Q: What is the target?

A: It is the putative monooxygenase GME11364 from leotiomyceta.

Q: Here is its sequence: MAAKPTPSVSVHIRLTVDPNKINEFLEISRPMFDAVTAEPLNTFFEMYRDDKTPGVFKLVENWDADIDYMMNVQVKKEYYTPYHTALREILLKPHEVELYSRMPGNEWAKLDVKRYVDQE

The starting nanobody, numbered sequentially rather than by an antibody scheme, is: QLQLVESGGGLVQAGGSMRLSCAASGTISNYDFGWHRQAPGKQRELVARIFSGSTYYDDSVKGRFTISRDNTKNTVYLQMNSLKVEDTAVYYCAAWVYVDPSGFFYKEYWGQGTQVTVSS

Co-folded model of the target and the binder:
């Protein structure tokens, strides 16, 4: 009997923050980022900035979880509450979310782990 | 379902003043609001936003426009002073509220718009 594929979802979030409050954004984001990356099912989390548009950020999160888990378990974690409350004060518009699945296997993925290790 | 109806637009001479109102169909205390505008041939742009404890203004209107809210009247206002021909646009009221702690889900509502025409 074949095992079912491990569920996966990639969550892509675009945030549009008041460009005069980027430091505040980074400060409120740190506890949320630390809590999310501590989750056993989170397999990737990186924040990107848009060099053309100050205040615009992209979060890319990969999870070994399906949509049901994300919507019924993950998003209800209490550590999001202080993040959402503070973020609401500096967002210029609602965040934008796109959902994807990883391609099967790792044929369409490359990770150079050495690039993600802090250098001494 | 929150419904938004803008009013107060019309024709005004350059240098003049005008106040737009956005009447909401229900209690607004837990919503954020913004005024957007769309000039002919241009993309819709955020003009002003009112957060729980602060405001944001686009640089093109800073010092001339003031957003305010009256939760007891379920109404949001845009006071526009020192109007310029470049302020000619359809002005839209928008409201949003996050419905989950992570900010993954929100409800967004838009009015139908009110025309503001500034003549020289």
């Amino acid at each position: 009997m074949a095992a079912k594929p491990t569920p996966s979802v990639s969550v892509h979030i675009r945030l549009t923050v008041d460009p005069n409050k980027i430091n505040e954004f980074l400060e409120i984001s740190r506890p949320m980022f630390d809590a999310v990356t501590a989750e056993p099912l989170n397999t990737f989390f990186e924040m990107y900035r848009d060099d053309k548009t100050p205040g615009v950020f992209k979060l890319v999160e990969n999870w070994d979880a399906d949509i049901d888990y994300m919507m019924n378990v993950q998003v209800k974690k209490e550590y999001y509450t202080p993040y959402h409350t503070a973020l609401r004060e500096i967002l210029l518009k609602p965040h934008e979310v796109e959902l994807y699945s990883r391609m099967p296997g790792n044929e369409w993925a490359k990770l150079d782990v050495k690039r993600y290790v802090d250098q001494e | 379902q929150l419904q938004l109806v803008e009013s107060g637009g019309g024709l005004v001479q350059a240098g003049g003043s005008m106040r737009l109102s956005c009447a909401a169909s229900g209690t607004i205390s837990n919503y954020d609001f913004g005024w957007h505008r769309q000039a002919p041939g241009k993309q819709r742009e955020l003009v002003a936003r009112i957060f729980s404890g602060s405001t944001y203004y686009d640089d093109s209107v800073k010092g001339r426009f003031t957003i305010s809210r009256d939760n007891t009247k379920n109404t949001v206002y845009l006071q526009m002073n020192s109007l310029k021909v470049e302020d000619t646009a359809v002005y839209y009221c928008a409201a949003w509220v996050y419905v989950d702690p992570s900010g993954f889900f929100y409800k967004e509502y838009w009015g139908q718009g009110t025309q503001v025409t500034v003549s020289s």

Where is the site?

A: It centers on target residues 84 to 97, which run from a helix through a loop into a strand. All structures and binding outcomes here come from computation, not experiment. The starting nanobody, our first template, has no reliable placement on the target.

Q: What does S54K in CDR2 do?

A: Predicted binding is about the same. A small hydroxyl side chain becomes long and positive, but neither version docks convincingly, and the template stays.

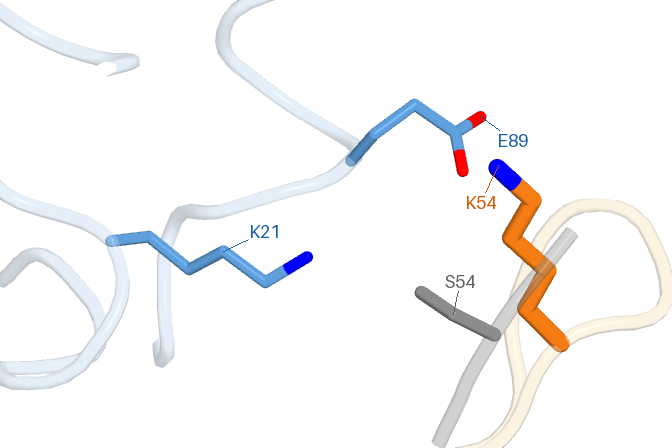
S54K near target Lys21 and Glu89, with the old side chain gray, the new one orange and target residues blue. In every panel, a dashed line is a polar contact in that particular model; the description keeps to bonds found in a majority of the models.

Q: And W96Y in CDR3?

A: It is computed to be unfavorable. Tyrosine offers less aromatic surface, though without a settled pose no contact explains the result.

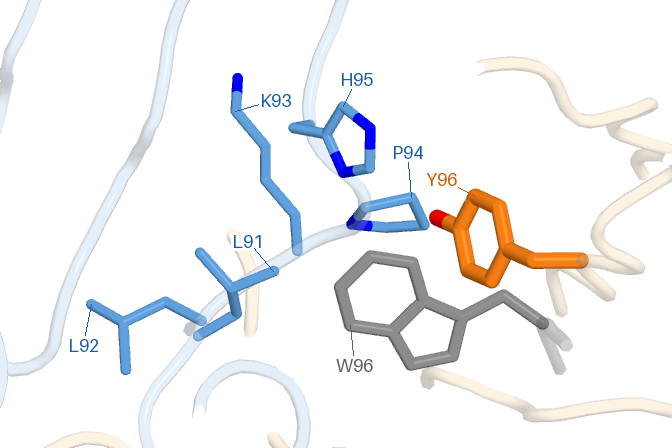
W96Y with target residues Leu91 through His95.

Q: What about F104N, also in CDR3?

A: This variant is expected to be a weaker binder. Trading a hydrophobic ring for an amide may cost packing, but both poses are uncertain.

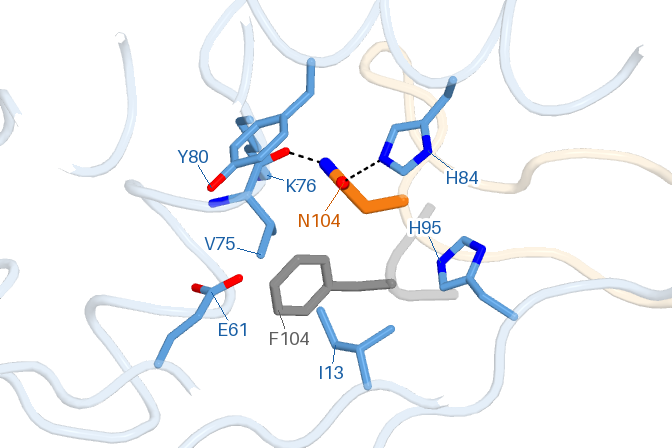
F104N with target Val75, Tyr80, His84 and His95.

Q: How does Y56N in CDR2 fare?

A: Predicted binding hardly changes. The nanobody remains poorly placed with or without this ring, and it keeps Tyr56.

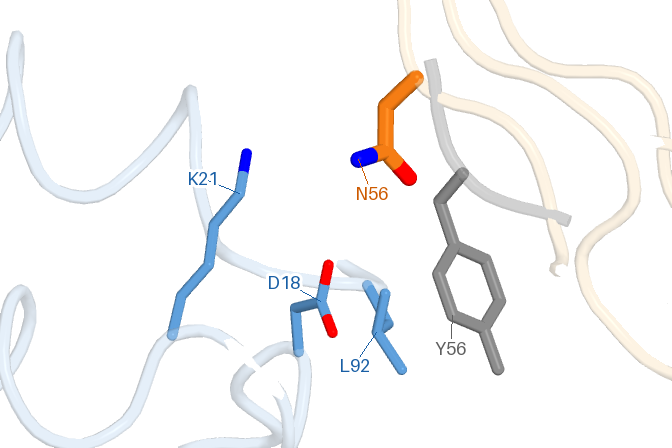
Y56N with target Asp18, Lys21 and Leu92.

Q: What happens with R49E in CDR2?

A: Predicted binding is weaker. The substitution reverses a charge, but there are no trustworthy contacts to interpret.

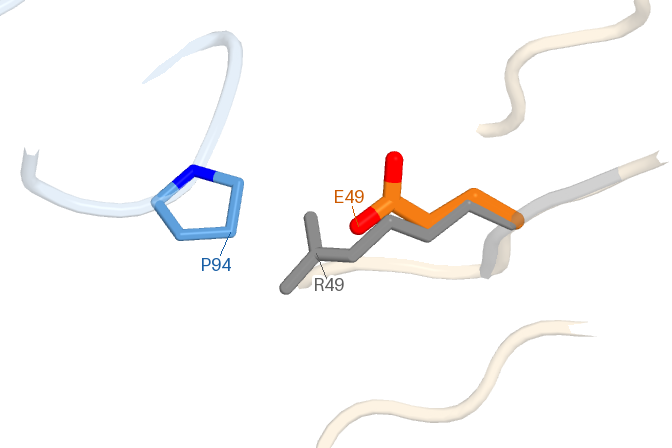
R49E near target Pro94, with the old binder laid onto the new pose.

Q: And G103L in CDR3?

A: It is computed to be favorable, and the variant becomes the template. A credible pose now appears, with binder Leu103 nestled against target His84, Leu87, Arg88, Leu91 and His95. Its backbone also hydrogen-bonds with His95, including a main-chain pairing. Leucine probably supplies a hydrophobic anchor that glycine cannot, and may also restrain the loop.

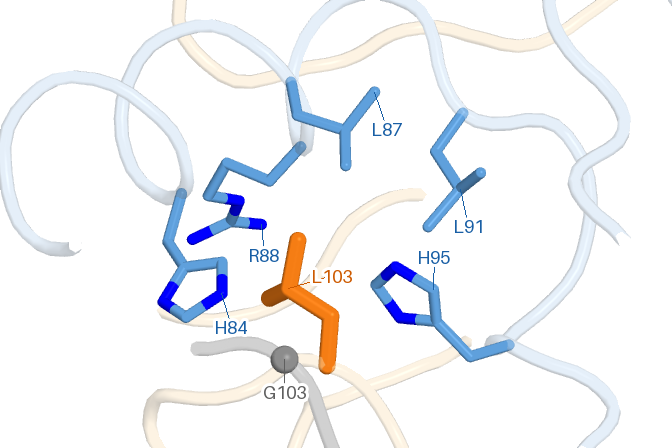
G103L with target His84, Leu87, Arg88, Leu91 and His95.

Q: With Leu103 in the template, what does F105G in CDR3 do?

A: The variant is expected to be a weaker binder. Binder Phe105 has no consistent target contact here, yet glycine leaves the pose uncertain. Contacts do not explain this; extra loop flexibility might.

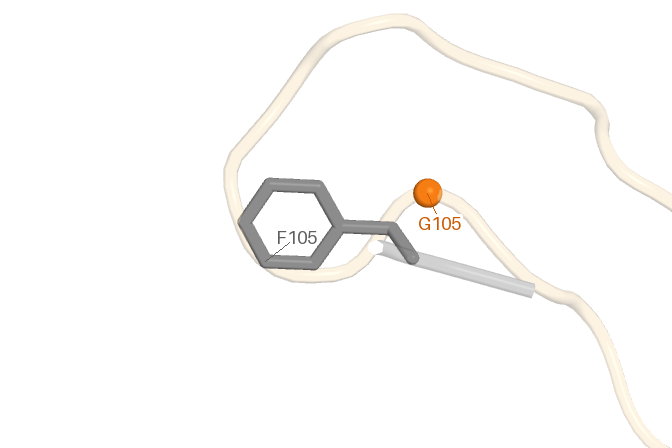
F105G laid onto the template's pose, with no target residue close enough to draw.

Q: What about P101G in the same loop?

A: Predicted binding is much weaker. The backbone of binder Pro101 hydrogen-bonds to target His84, while the variant has no dependable placement. Glycine has the same carbonyl, so proline's rigidity is probably what matters.

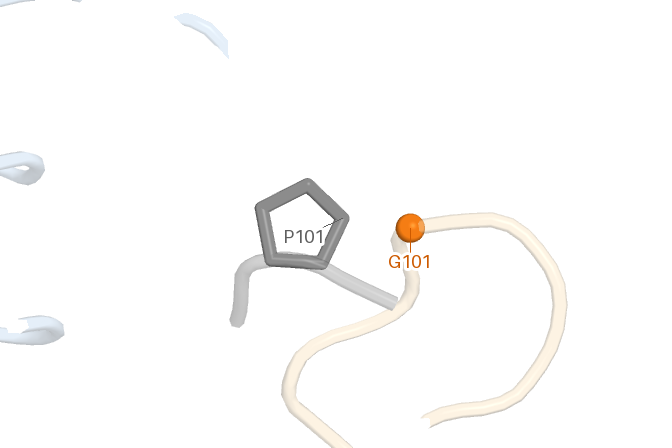
P101G overlaid on the template's pose, with no target residue within drawing range.

Q: How does F104L fare?

A: It is computed to be strongly unfavorable. Binder Phe104 rests on target His95 and Val97, and with leucine the docking becomes unreliable. Hydrophobicity alone seems insufficient without the ring's reach or flat face.

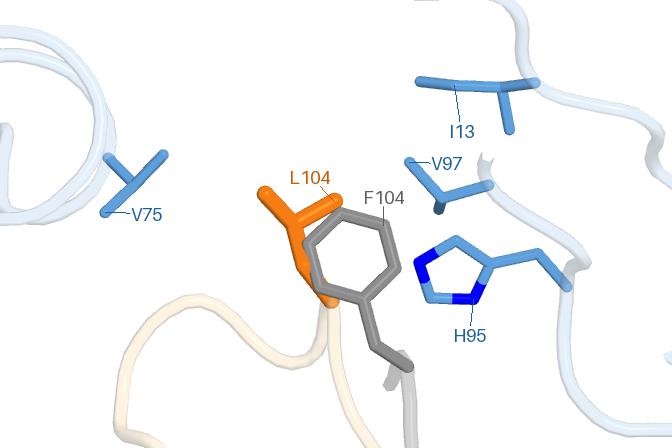
F104L with target Ile13, Val75, His95 and Val97.

Q: What does S54K do on this template?

A: Predicted binding is now much weaker. Binder Ser54 hydrogen-bonds with both the side chain and backbone of target Glu89, whereas the lysine variant finds no settled pose. Despite its complementary charge, lysine may be too long for this close fit. The earlier template perhaps had no such fit to lose.

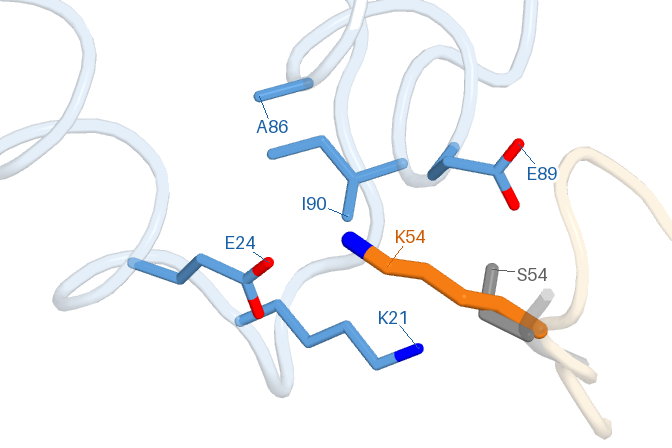
S54K overlaid on the template's pose, near target Lys21, Glu24, Glu89 and Ile90.

Q: And R49Y?

A: This variant is expected to be a far weaker binder. Binder Arg49 hydrogen-bonds to the backbone of target Leu92; with tyrosine, placement is uncertain. A long, flexible donor may reach backbone carbonyls in a way neither tyrosine nor glutamate can.

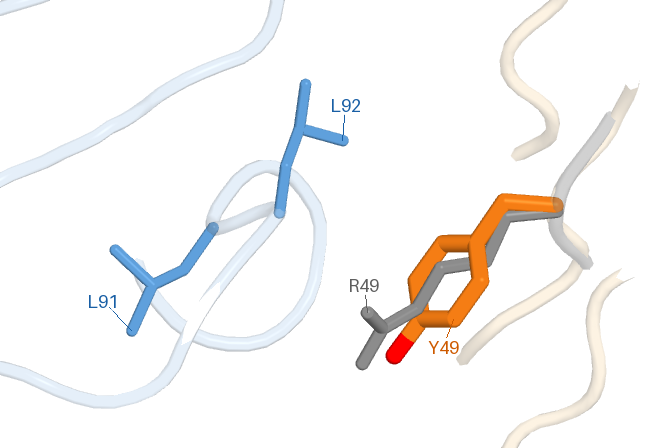
R49Y overlaid on the template's pose, beside target Leu91 and Leu92.

Q: What comes of F51E in CDR2?

A: It is computed to be highly unfavorable. Binder Phe51 lies against target Arg88, Glu89, Ile90 and Leu91, and the variant lacks a credible pose. Glutamate probably sacrifices nonpolar packing while bringing a like charge near Glu89.

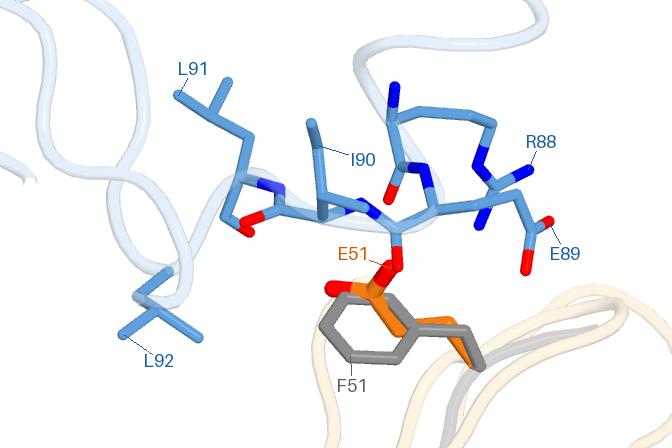
F51E overlaid on the template's pose, with target Arg88 through Leu92.

Q: What about Y98M in CDR3?

A: Predicted binding is far weaker. Binder Tyr98 sits against target Pro94, while methionine leaves the docking unresolved. Aromatic rings stack well on proline, which a flexible chain may imitate poorly.

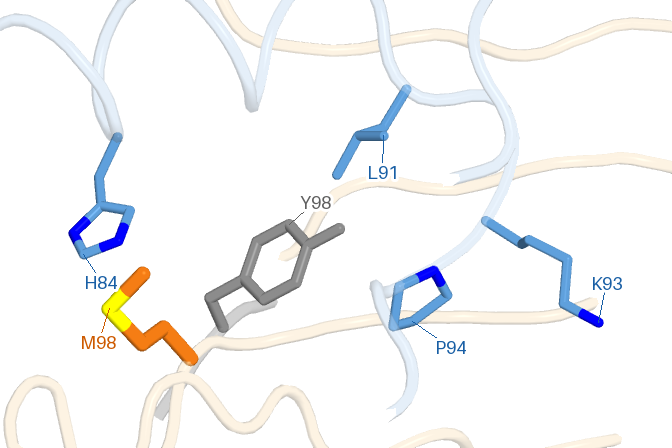
Y98M with target His84, Leu91, Lys93 and Pro94.

Q: And S102H in CDR3?

A: Predicted binding is essentially unchanged, so the template keeps Ser102. Its backbone hydrogen bond to target His95 gives way to a bond from histidine to the backbone of target Val75. Binder Ser52 also loses its hydrogen bond to target Glu89. The gain and losses may roughly cancel.

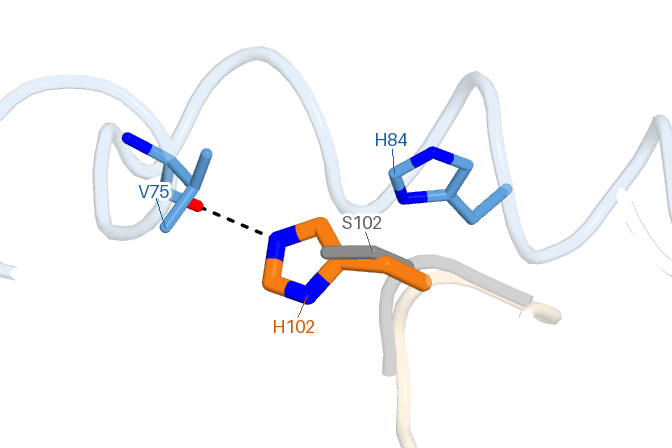
S102H with target Val75 and His84.

Q: How does F104S fare?

A: A much weaker binder is expected. Serine removes the ring that meets target His95 and Val97, and no clear pose remains. Together with asparagine and leucine, it suggests this position needs a large aromatic side chain.

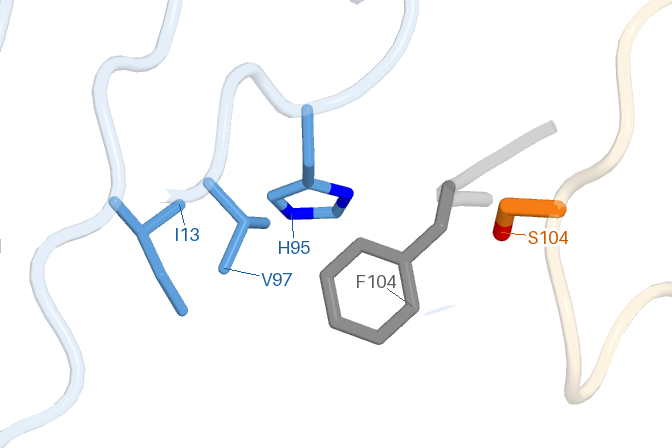
F104S overlaid on the template's pose, near target Ile13, His95 and Val97.

Q: What does G53T in CDR2 do?

A: Predicted binding is much stronger, and this variant becomes the template. Binder Thr53 keeps glycine's backbone hydrogen bond to target Glu89 and adds one through its hydroxyl, a good partner for a carboxylate.

The surroundings shift too. Binder Arg49 trades the backbone of target Leu92 for those of Glu89 and Leu91. Binder Phe51 leaves Glu89 and gains Leu92, while binder Tyr98 leaves target Pro94. The improvement may reflect both the new bond and this resettling.

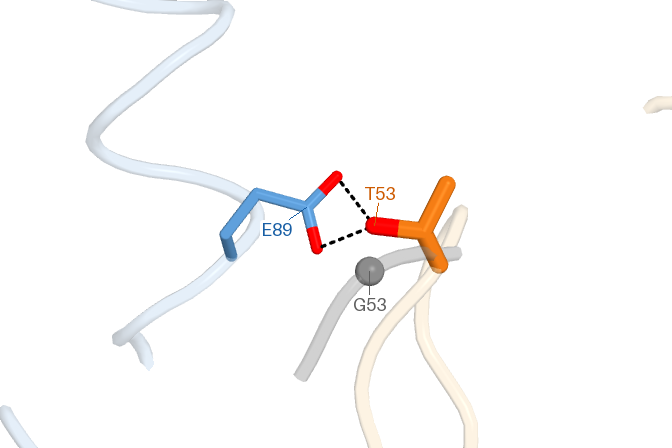
G53T with target Glu89.

Q: With Thr53 in place, what about F51G?

A: It is computed to be unfavorable. Binder Phe51 covers target Leu91, Leu92 and Lys93, whereas glycine only grazes Glu89. Binder Arg49 now leans on both leucines, and the backbone of binder Asn30 bonds to target Arg88. However, binder Ser52, Ser102 and Leu103 lose their respective contacts with target Arg88, Val75 and Thr85. The rearrangement apparently cannot replace the ring.

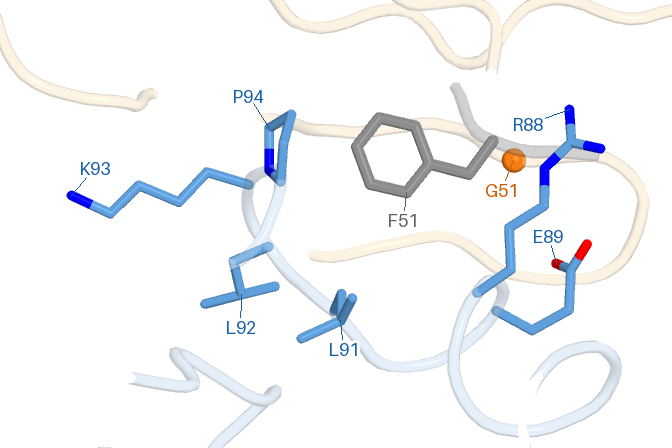
F51G with target Arg88, Glu89 and Leu91 through Pro94.

Q: Which design is best overall?

A: G53T/G103L is expected to be a much stronger binder than the start, with moderate confidence in its modelled interface. Its sequence is: QLQLVESGGGLVQAGGSMRLSCAASGTISNYDFGWHRQAPGKQRELVARIFSTSTYYDDSVKGRFTISRDNTKNTVYLQMNSLKVEDTAVYYCAAWVYVDPSLFFYKEYWGQGTQVTVSS

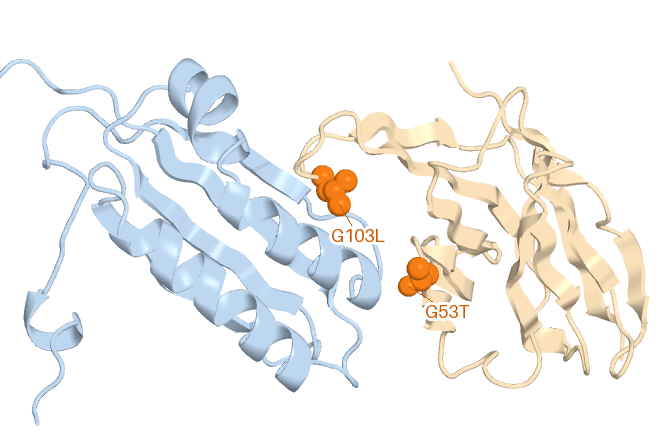
The final complex, with the target pale blue, the binder pale orange and the G53T/G103L side chains as orange spheres.

Q: What does this target want from a binder?

A: The predictions favor small hydrogen-bond donors around target Glu89, supplied by binder Ser52, Thr53 and Ser54. Nearby, binder Arg49 reaches the target backbone, and binder Asp32, never varied, forms a salt bridge with target Arg88.

They also favor hydrophobic cover. In the final model, binder Phe51 lies over the target's Leu91 to Lys93 loop, and binder Leu103 meets target His84 and Thr85. Binder Phe104 contacts target Val75, His84, His95 and Val97, binder Phe105 reaches target Met71 and Val75, and binder Tyr98 rests on target Arg88. These CDR3 partners differ between templates, so the side-chain preferences are better supported than the exact pairings.

On the binder, the predictions argue against removing the aromatic rings at 51, 98, 104 and 105, shrinking Trp96 to tyrosine, replacing Arg49 with glutamate or tyrosine, loosening Pro101 to glycine, or putting lysine at 54 merely because a target acid lies nearby.